The surface that this nanobody covered was made of two helical stretches and their neighbouring loops, on an ABM domain-containing protein from Erythrobacteraceae. Leucines, prolines and an alanine gave it a nonpolar middle, bordered by polar and charged side chains. The structures were all computed, and it was likewise calculation, not experiment, that decided whether a change strengthened binding, weakened it or left it alone.

Target sequence: MAIRVVYDMIAQDGQGQAFAAALADLASTIRALPGSDGVDILRKQDNADQFLFIENWPSDQAYADASQLVPKTAFAPLKPLLGGPPARSVYETL

Starting nanobody: QVQLQESGGGLVEAGGSLRLSCLGSGLVSLILVYGWFRQAPGKEREFVASIDTDDGETNYADSVKGRFTISRDNAKNTVYLQMSSLKPEDTAVYYCAGFLSAHRLVWGQGTQVTVSS

Predicted structure:
């Protein structure tokens, strides 16, 4: 069953532009993984520091398998820009 | 430019062992994670094992934990998959994958492993 892995993220105050650039780089990593159906990055219209990072996968198994190829360094540029822990949710597509 | 080439596949009886090799050539310093995947006939390619080139951290699929070991020889630019206690359900084409710093995934051509009962 196709899924969307949704991360709700907030950048440190005033760091939204740097955060968006770091998310674009992370999205390039995720899009290169086997089985990825793409990534959407959304910025909240009324808060330049708040984002959704949405990974599209054809199944839970595809996501679990591909995540094993993500290098540890993929998250390093993002960590110092976080204003708090990301909220992670997984949705099934209907 | 990075290339990966698998070797070491073959026919083995159940309970036996094989060691697969993945030789990297070209700009191998770009490889951040090596992985082994396998694909049985009529099935999707599935994860087997991975090793991070920075700290050597390894991960395994549940179906192979305790039976398979991934390791790396930096001097030879080679990653190994030591397979032990092989079962007929391990029969597949085994692929080496490399995830590069340039956001690219490179695959080898595959090596056939056949486990007879």
């Amino acid at each position: 069953m196709a899924i969307r892995v949704v991360y709700d993220m907030i950048a440190q105050d005033g760091q939204g532009q740097a955060f968006a650039a770091a998310l674009a780089d992370l999205a390039s990593t995720i899009r290169a993984l086997p089985g990825s159906d793409g990534v959407d990055i959304l910025r909240k219209q009324d808060n330049a520091d708040q984002f959704l990072f949405i990974e599209n996968w054809p199944s839970d198994q595809a996501y679990a398998d591909a995540s094993q190829l993500v290098p540890k360094t993929a998250f390093a540029p993002l960590k110092p820009l976080l204003g708090g822990p990301p909220a992670r949710s997984v949705y099934e597509t209907l | 430019q990075v290339q990966l080439q698998e070797s070491g596949g073959g026919l083995v009886e159940a309970g036996g062992s094989l060691r697969l090799s993945c030789l990297g050539s070209g700009l191998v310093s770009l490889i951040l994670v090596y992985g082994w995947f396998r694909q049985a006939p009529g099935k999707e390619r599935e994860f087997v094992a991975s090793i991070d080139t920075d700290d050597g951290e390894t991960n395994y699929a549940d179906s192979v934990k305790g039976r398979f070991t991934i390791s790396r020889d930096n001097a030879k630019n080679t990653v190994y998959l030591q397979m032990s206690s092989l079962k007929p359900e391990d029969t597949a084409v085994y692929y080496c994958a490399g995830f590069l710093s340039a956001h690219r995934l490179v695959w080898g051509q595959g090596t056939q492993v056949t486990v007879s009962s």

Residues are numbered sequentially along each chain, not by an antibody scheme. At the start, the binder's CDR1 lay against target Leu69 and Pro71, while CDR2 met target Gln68 and Lys72. CDR3 reached across the target from Asp25 to Pro34 and over to Pro71. The binder's framework also took part, with Phe37, Phe47 and Trp107 together covering target Pro34, Asp65, Gln68 and Leu69. Every substitution was made in the binder, on the best design so far, called the current lead.

With His103Lys in CDR3, predicted affinity was higher. The histidine had hydrogen-bonded to target Asp25 and Thr29 and rested against Ser28. Lysine formed a salt bridge with Asp25 and hydrogen bonds to its backbone, Ser28 and Thr29. A long, flexible side chain with a dependable positive charge probably suited this acidic, hydroxyl-rich patch better than a mostly neutral ring. This design became the current lead.

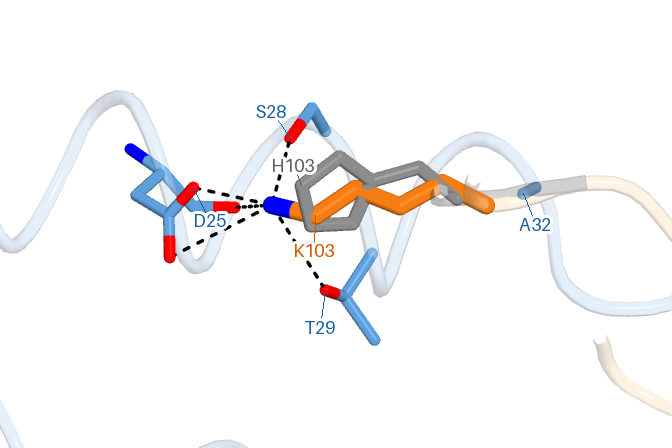
His103Lys beside target Asp25, Ser28, Thr29 and Ala32, with the old side chain in gray, the new one in orange and the target's residues in blue. In every panel, a dashed line is a polar contact in that particular model; the text follows the consensus of the predictions, so the two can differ.

Tyr34Phe+Gly35Asn, in CDR1, was much less likely to bind, by the model. Both original residues had only grazed target Leu69, and the variant could not be placed reliably on the target. Such faint contacts did not explain the loss. Removing a hydroxyl or adding a side chain where glycine had none may have disturbed the nanobody's own structure.

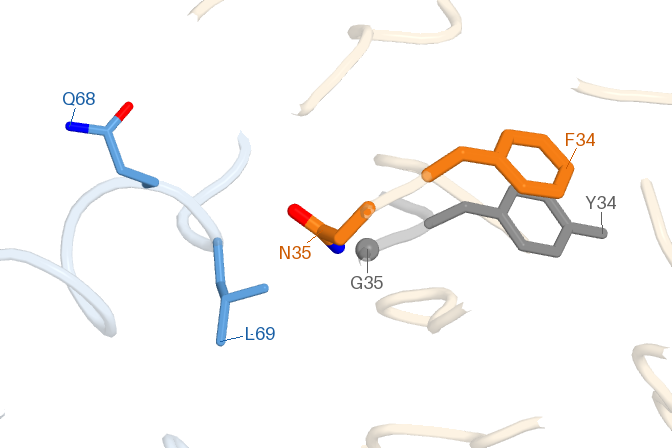
Tyr34Phe+Gly35Asn near target Gln68 and Leu69.

Leu32Asn+Lys103Asn was expected to reduce affinity sharply, and no dependable complex emerged. In CDR1, a polar amide replaced the leucine that had leaned on target Pro71. In CDR3, a short, neutral side chain replaced the lysine paired with target Asp25. Either change could have been responsible.

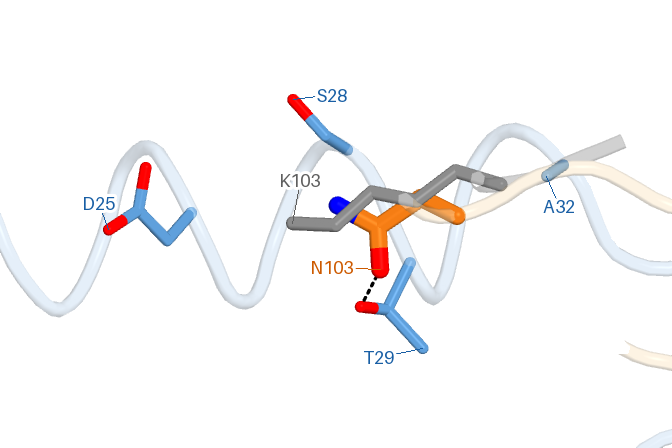
Lys103Asn with target Asp25, Ser28, Thr29 and Ala32.

Lys103Ser on its own was predicted to be harmful. Serine hydrogen-bonded to the side chain and backbone of target Thr29 but gave up the interactions with Asp25 and Ser28. New contacts elsewhere, from binder Phe37 to target Pro34 and binder Asn59 to target Gln68, did not compensate. Hydrogen bonding alone seemed a poor replacement for the reach and charge of lysine.

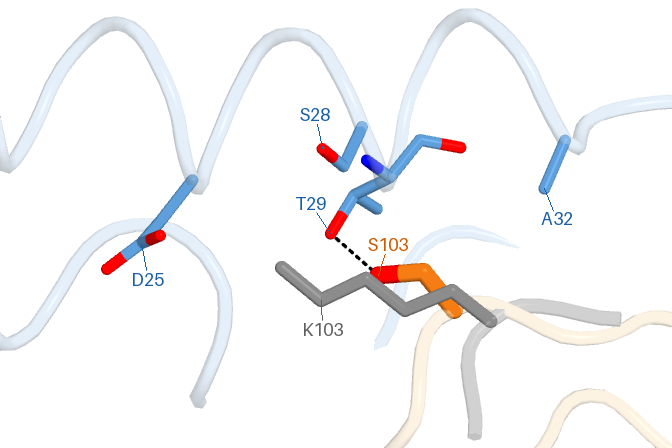
Lys103Ser facing target Asp25, Ser28, Thr29 and Ala32.

Gly56Asp, in CDR2, was predicted to be harmless, though no improvement. Neither residue made lasting contact with the target, so the added charge presumably faced solvent. The current lead kept its glycine.

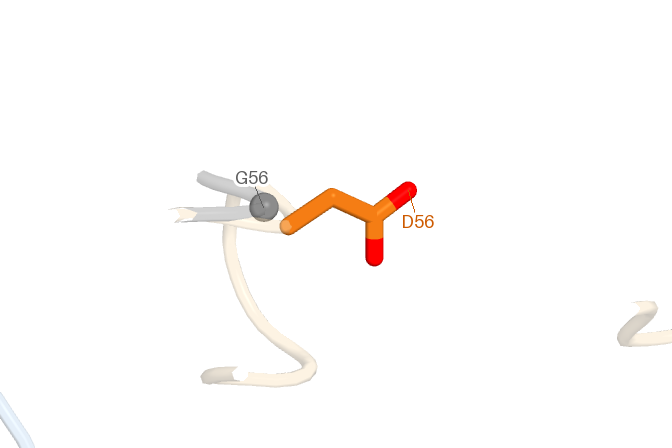
Gly56Asp, with no target residue close enough to be drawn.

For Tyr34His+Phe99Ser, predicted affinity was far lower, and the binding position became uncertain. Binder Tyr34 had merely brushed target Leu69, but Phe99 in CDR3 had nestled among target Thr29, Ala32, Leu33 and Pro71. A small, polar serine could hardly fill that space, making it the likelier cause, although the pair was not separated.

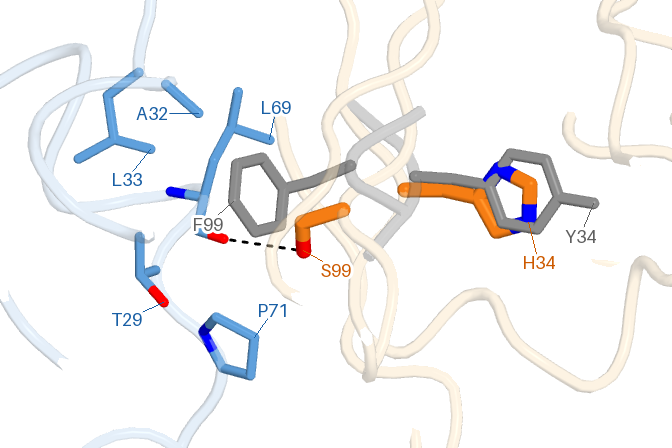
Tyr34His+Phe99Ser among target Thr29, Ala32, Leu33, Leu69 and Pro71.

Asn59Tyr+Leu105Arg was expected to reduce affinity greatly. Asn59 in CDR2 had been in marginal contact with target Gln68, and Leu105 in CDR3 had rested on target Pro34. The model found no convincing fit for the variant. A charge against nonpolar surface may have been costly, but so may the bulky new tyrosine.

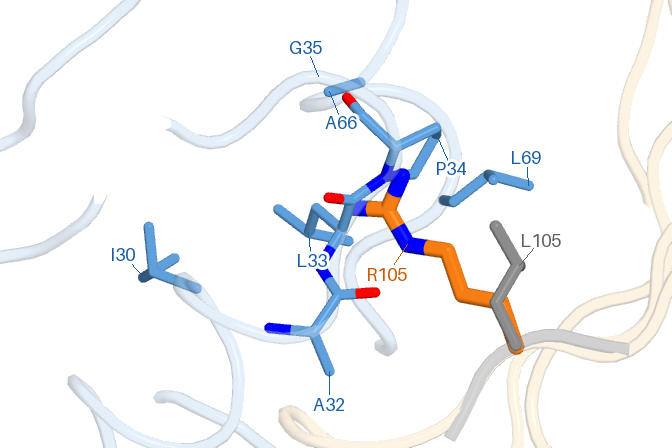
Leu105Arg, laid onto the earlier design's pose, with target Ile30, Ala32, Leu33, Pro34, Gly35, Ala66 and Leu69.

Phe99Arg left the nanobody far less likely to bind, by the model, with no well-defined complex. Here the effect belonged to one position. Arginine is large, but its charged tip needs water or polar partners, and the largely nonpolar patch of target Thr29, Ala32, Leu33 and Pro71 offered few. Size without hydrophobic character was apparently insufficient.

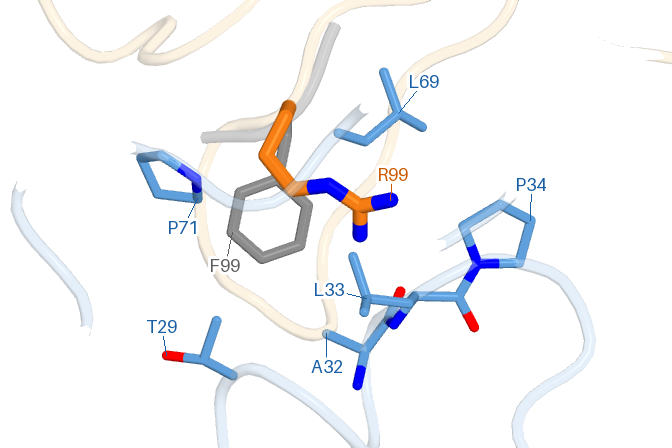
Phe99Arg, overlaid on the earlier design's pose, amid target Thr29, Ala32, Leu33, Pro34, Leu69 and Pro71.

Arg104Pro+Leu105Asp, in CDR3, was predicted to be very harmful, and its placement on the target was unreliable. The arginine had scarcely reached target Ala32, but proline restricts the backbone and could have bent the loop. Aspartate, meanwhile, put a negative charge where leucine had covered target Pro34.

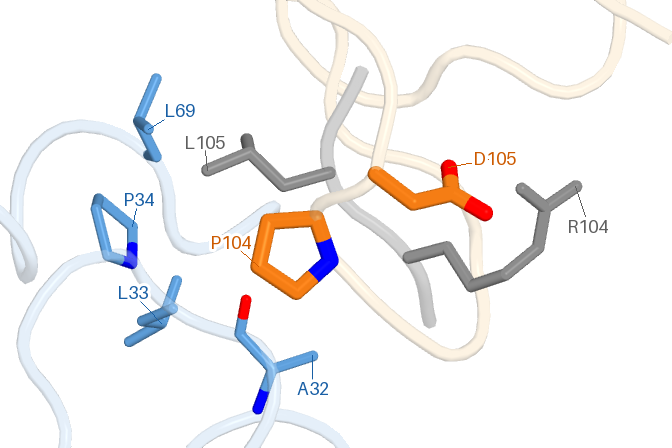
Arg104Pro+Leu105Asp, set on the earlier design's pose, near target Ala32, Leu33, Pro34 and Leu69.

Predicted affinity was lower with Leu32Val+Asn59Gln. Valine still lay against target Pro71, and glutamine, like asparagine, only skimmed target Gln68. Binder Asp52 lost its hydrogen bond to the backbone of target Lys72, while binder Phe37 and Lys103 gained packing against target Pro34 and Thr29, respectively. These conservative changes may have shifted the fit, but the contacts gave no clear cause.

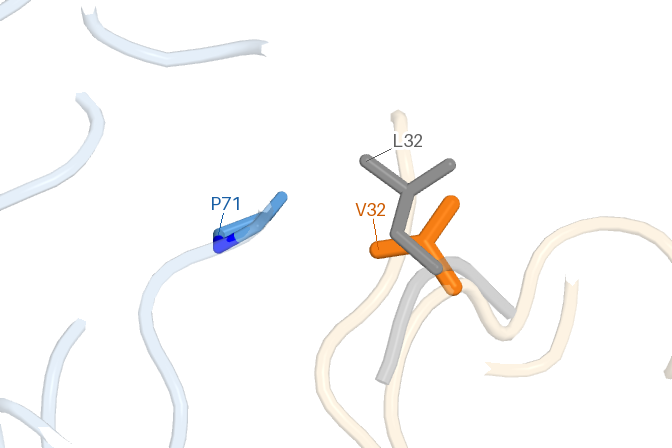
Leu32Val next to target Pro71.

Arg104Asp+Leu105Phe was expected to reduce affinity substantially. Position 104 stayed at the fringe of target Ala32, while phenylalanine kept the contact with target Pro34 and added Leu69. More contact therefore did not mean a better design. The ring may have crowded the interface, or the charge reversal may have been unfavorable in a loop that approached target Asp25.

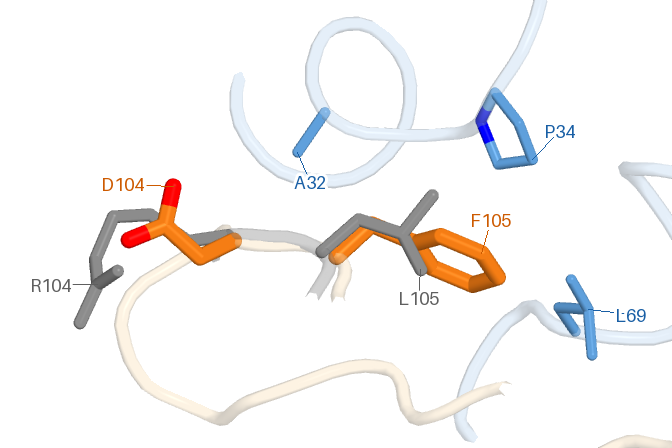
Arg104Asp+Leu105Phe beside target Ala32, Pro34 and Leu69.

Lys103Ile was much less likely to bind, by the model, which could not settle on a complex. Isoleucine has no side-chain group that can pair with target Asp25 or hydrogen-bond to Ser28 and Thr29. The single substitutions here thus suggested an order: charged lysine first, the polar histidine and serine behind it, and a branched hydrocarbon poorly suited.

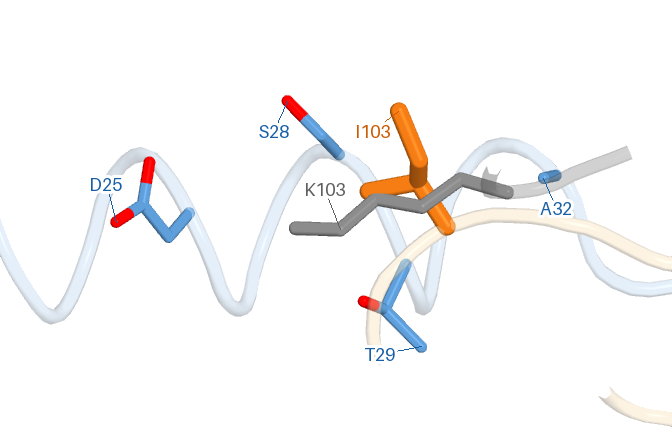
Lys103Ile with target Asp25, Ser28, Thr29 and Ala32.

Phe99Gln+Leu105Ile gave a far lower predicted affinity and no trustworthy arrangement of the two proteins. Glutamine brought a polar amide to the patch around target Leu33 and Pro71, echoing the other polar replacements of Phe99. Isoleucine kept the residue by target Pro34 nonpolar but changed its shape, and its share of the loss was unknown.

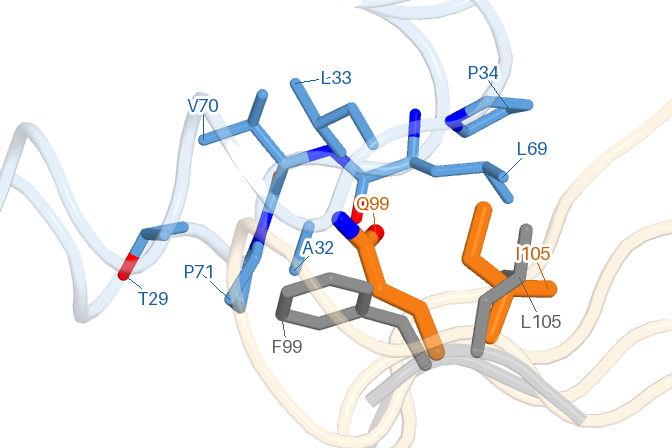
Phe99Gln+Leu105Ile, placed on the earlier design's pose, with target Thr29, Ala32, Leu33, Pro34, Leu69, Val70 and Pro71.

Leu32His+Leu105Ile was predicted to be severely harmful, again without a credible complex. The leucines had covered target Pro71 and Pro34, respectively. A polar imidazole may have been a poor partner for the proline ring, but isoleucine at 105, never tried alone, could not be cleared.

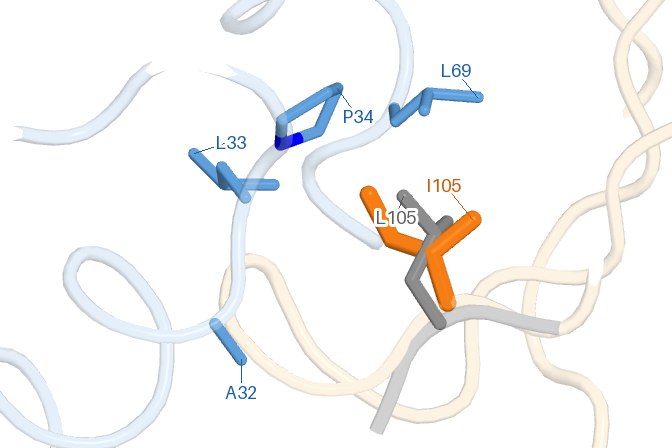
Leu105Ile, laid onto the earlier design's pose, near target Ala32, Leu33, Pro34 and Leu69.

Ser50Arg+Arg104Lys was expected to enhance affinity. In CDR2, arginine kept the hydrogen bond that serine had made to the backbone of target Gln68, while Lys104 remained peripheral to target Ala32. Binder Asn59 gained a hydrogen bond to target Gln68 and binder Phe37 met target Asp65, although binder Asp52 lost its bond to the Lys72 backbone of the target. Arginine's reach and hydrogen-bond donors may suit exposed backbone carbonyls, but neither substitution could be credited separately. Both entered the current lead.

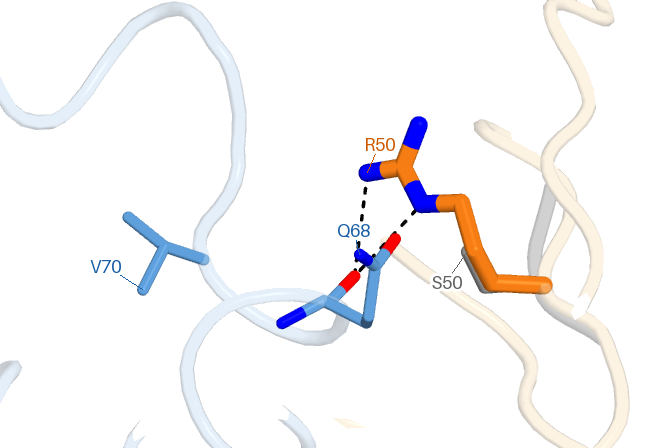
Ser50Arg alongside target Gln68 and Val70.

With Glu57His in CDR2, predicted affinity was lower. Glutamate had lain along target Lys72 and formed a salt bridge with it, whereas histidine hardly made contact. The loss of the complementary negative charge was the likely reason, even with binder Asp55 still nearby.

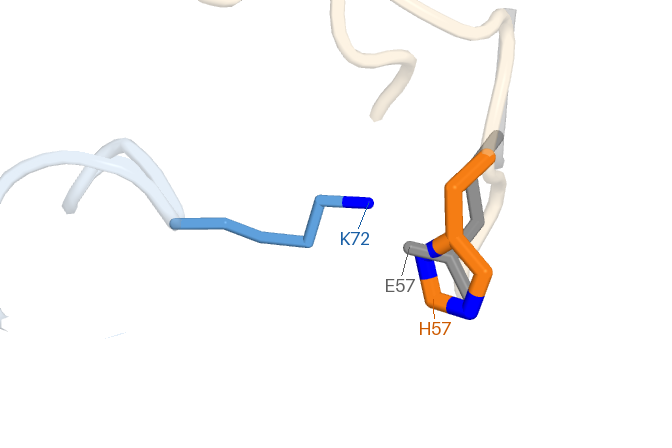
Glu57His facing target Lys72.

Asp54Ala+Leu105Val was more likely to bind, by the model. Position 54 in CDR2 had no persistent target contact before or after. At 105, the smaller valine sat against target Leu69, where leucine had touched Pro34. Binder Ala97 also reached target Leu69, and binder Asp52 recovered its hydrogen bond to the backbone of target Lys72. Valine may have allowed closer seating, or alanine may have eased repulsion within the acidic CDR2. The pair was carried forward as the current lead.

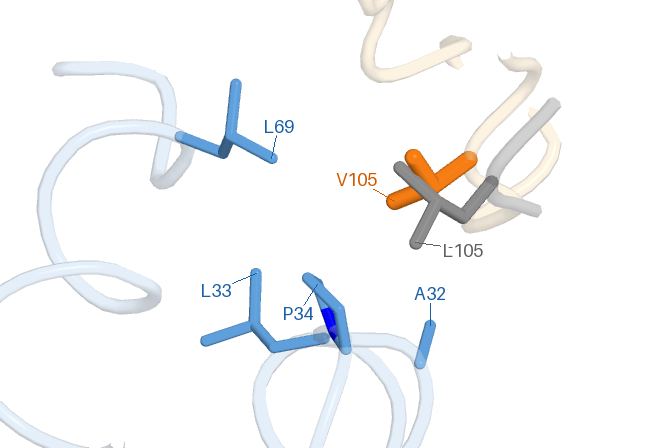
Leu105Val with target Ala32, Leu33, Pro34 and Leu69.

Val33Ser, in CDR1, was predicted to be strongly harmful. Valine had fitted against target Leu69 and Pro71, and serine exchanged that packing for a hydrogen bond to the Leu69 backbone. The new bond probably could not repay the lost hydrophobic burial, especially since a hydroxyl must give up water to enter an interface.

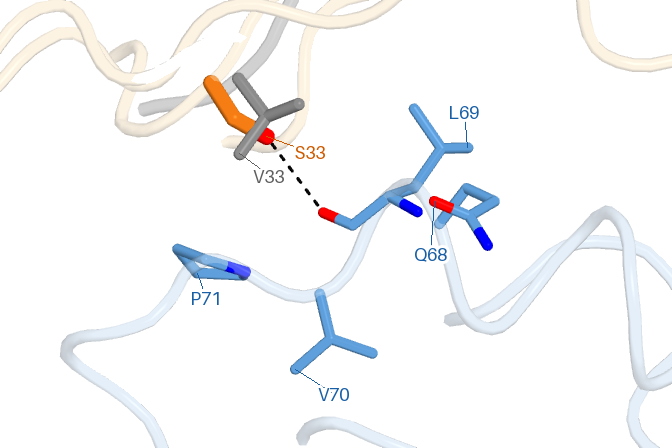
Val33Ser near target Gln68, Leu69, Val70 and Pro71.

Ile31Val+Phe99Tyr left predicted affinity essentially unchanged. Position 31 in CDR1 stayed clear of the target. Tyrosine preserved the ring's contacts with target Thr29, Leu33, Leu69 and Pro71, adding Ala32 and a hydrogen bond to the Thr29 backbone, while binder Ala97 lost touch with target Leu69. Keeping the aromatic ring seemed to matter more than adding a hydroxyl, and the current lead was retained.

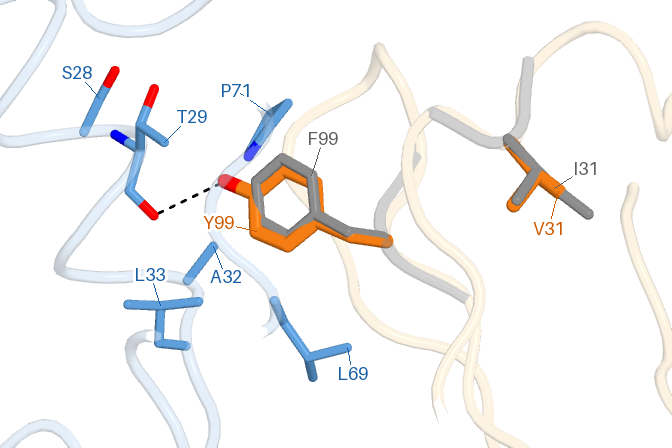
Ile31Val+Phe99Tyr with target Ser28, Thr29, Ala32, Leu33, Leu69 and Pro71.

The best design overall carried Ser50Arg+Asp54Ala+His103Lys+Arg104Lys+Leu105Val. Its predicted affinity was far higher than that of the starting nanobody, and its interface was modelled with confidence.

Final nanobody: QVQLQESGGGLVEAGGSLRLSCLGSGLVSLILVYGWFRQAPGKEREFVARIDTADGETNYADSVKGRFTISRDNAKNTVYLQMSSLKPEDTAVYYCAGFLSAKKVVWGQGTQVTVSS

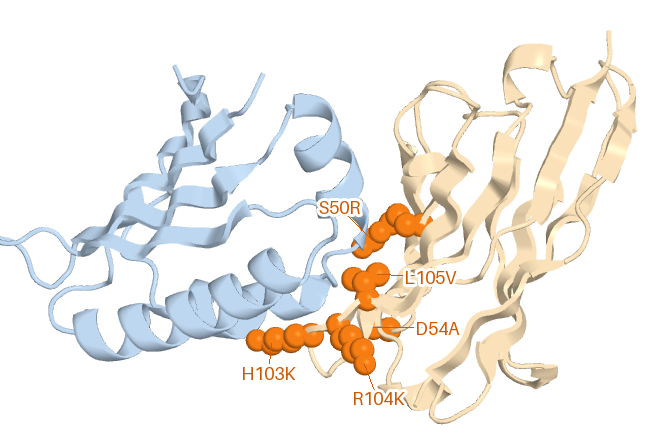
The whole final complex, with the target in pale blue, the binder in pale orange and the side chains that differ from the start as orange spheres.

The predictions favored a hydrophobic centre flanked by complementary charges. At the centre, they called for an aromatic ring at binder position 99 and nonpolar valine at 33, together covering target Leu33, Leu69 and Pro71. Leucine at binder position 32 and valine at 105 completed that cover, though the evidence for them came only from paired substitutions. Framework Phe37, Phe47 and Trp107 supported the interface but were never varied.

On one flank, the model preferred lysine at binder position 103, opposite target Asp25, Ser28 and Thr29. On the other, it preferred glutamate at 57, which joined binder Asp55 in pairing with target Lys72. Between them, binder Arg50 hydrogen-bonded to the backbone of target Gln68 and Val70 in the best design, and binder Asn59 to Gln68.

The predictions argued against small polar or charged side chains in the hydrophobic centre, against losing the charge at binder position 103 or 57, and, less certainly, against bulk or charge at 105. An added contact or hydrogen bond was favored only as far as it left that packing and charge pairing intact.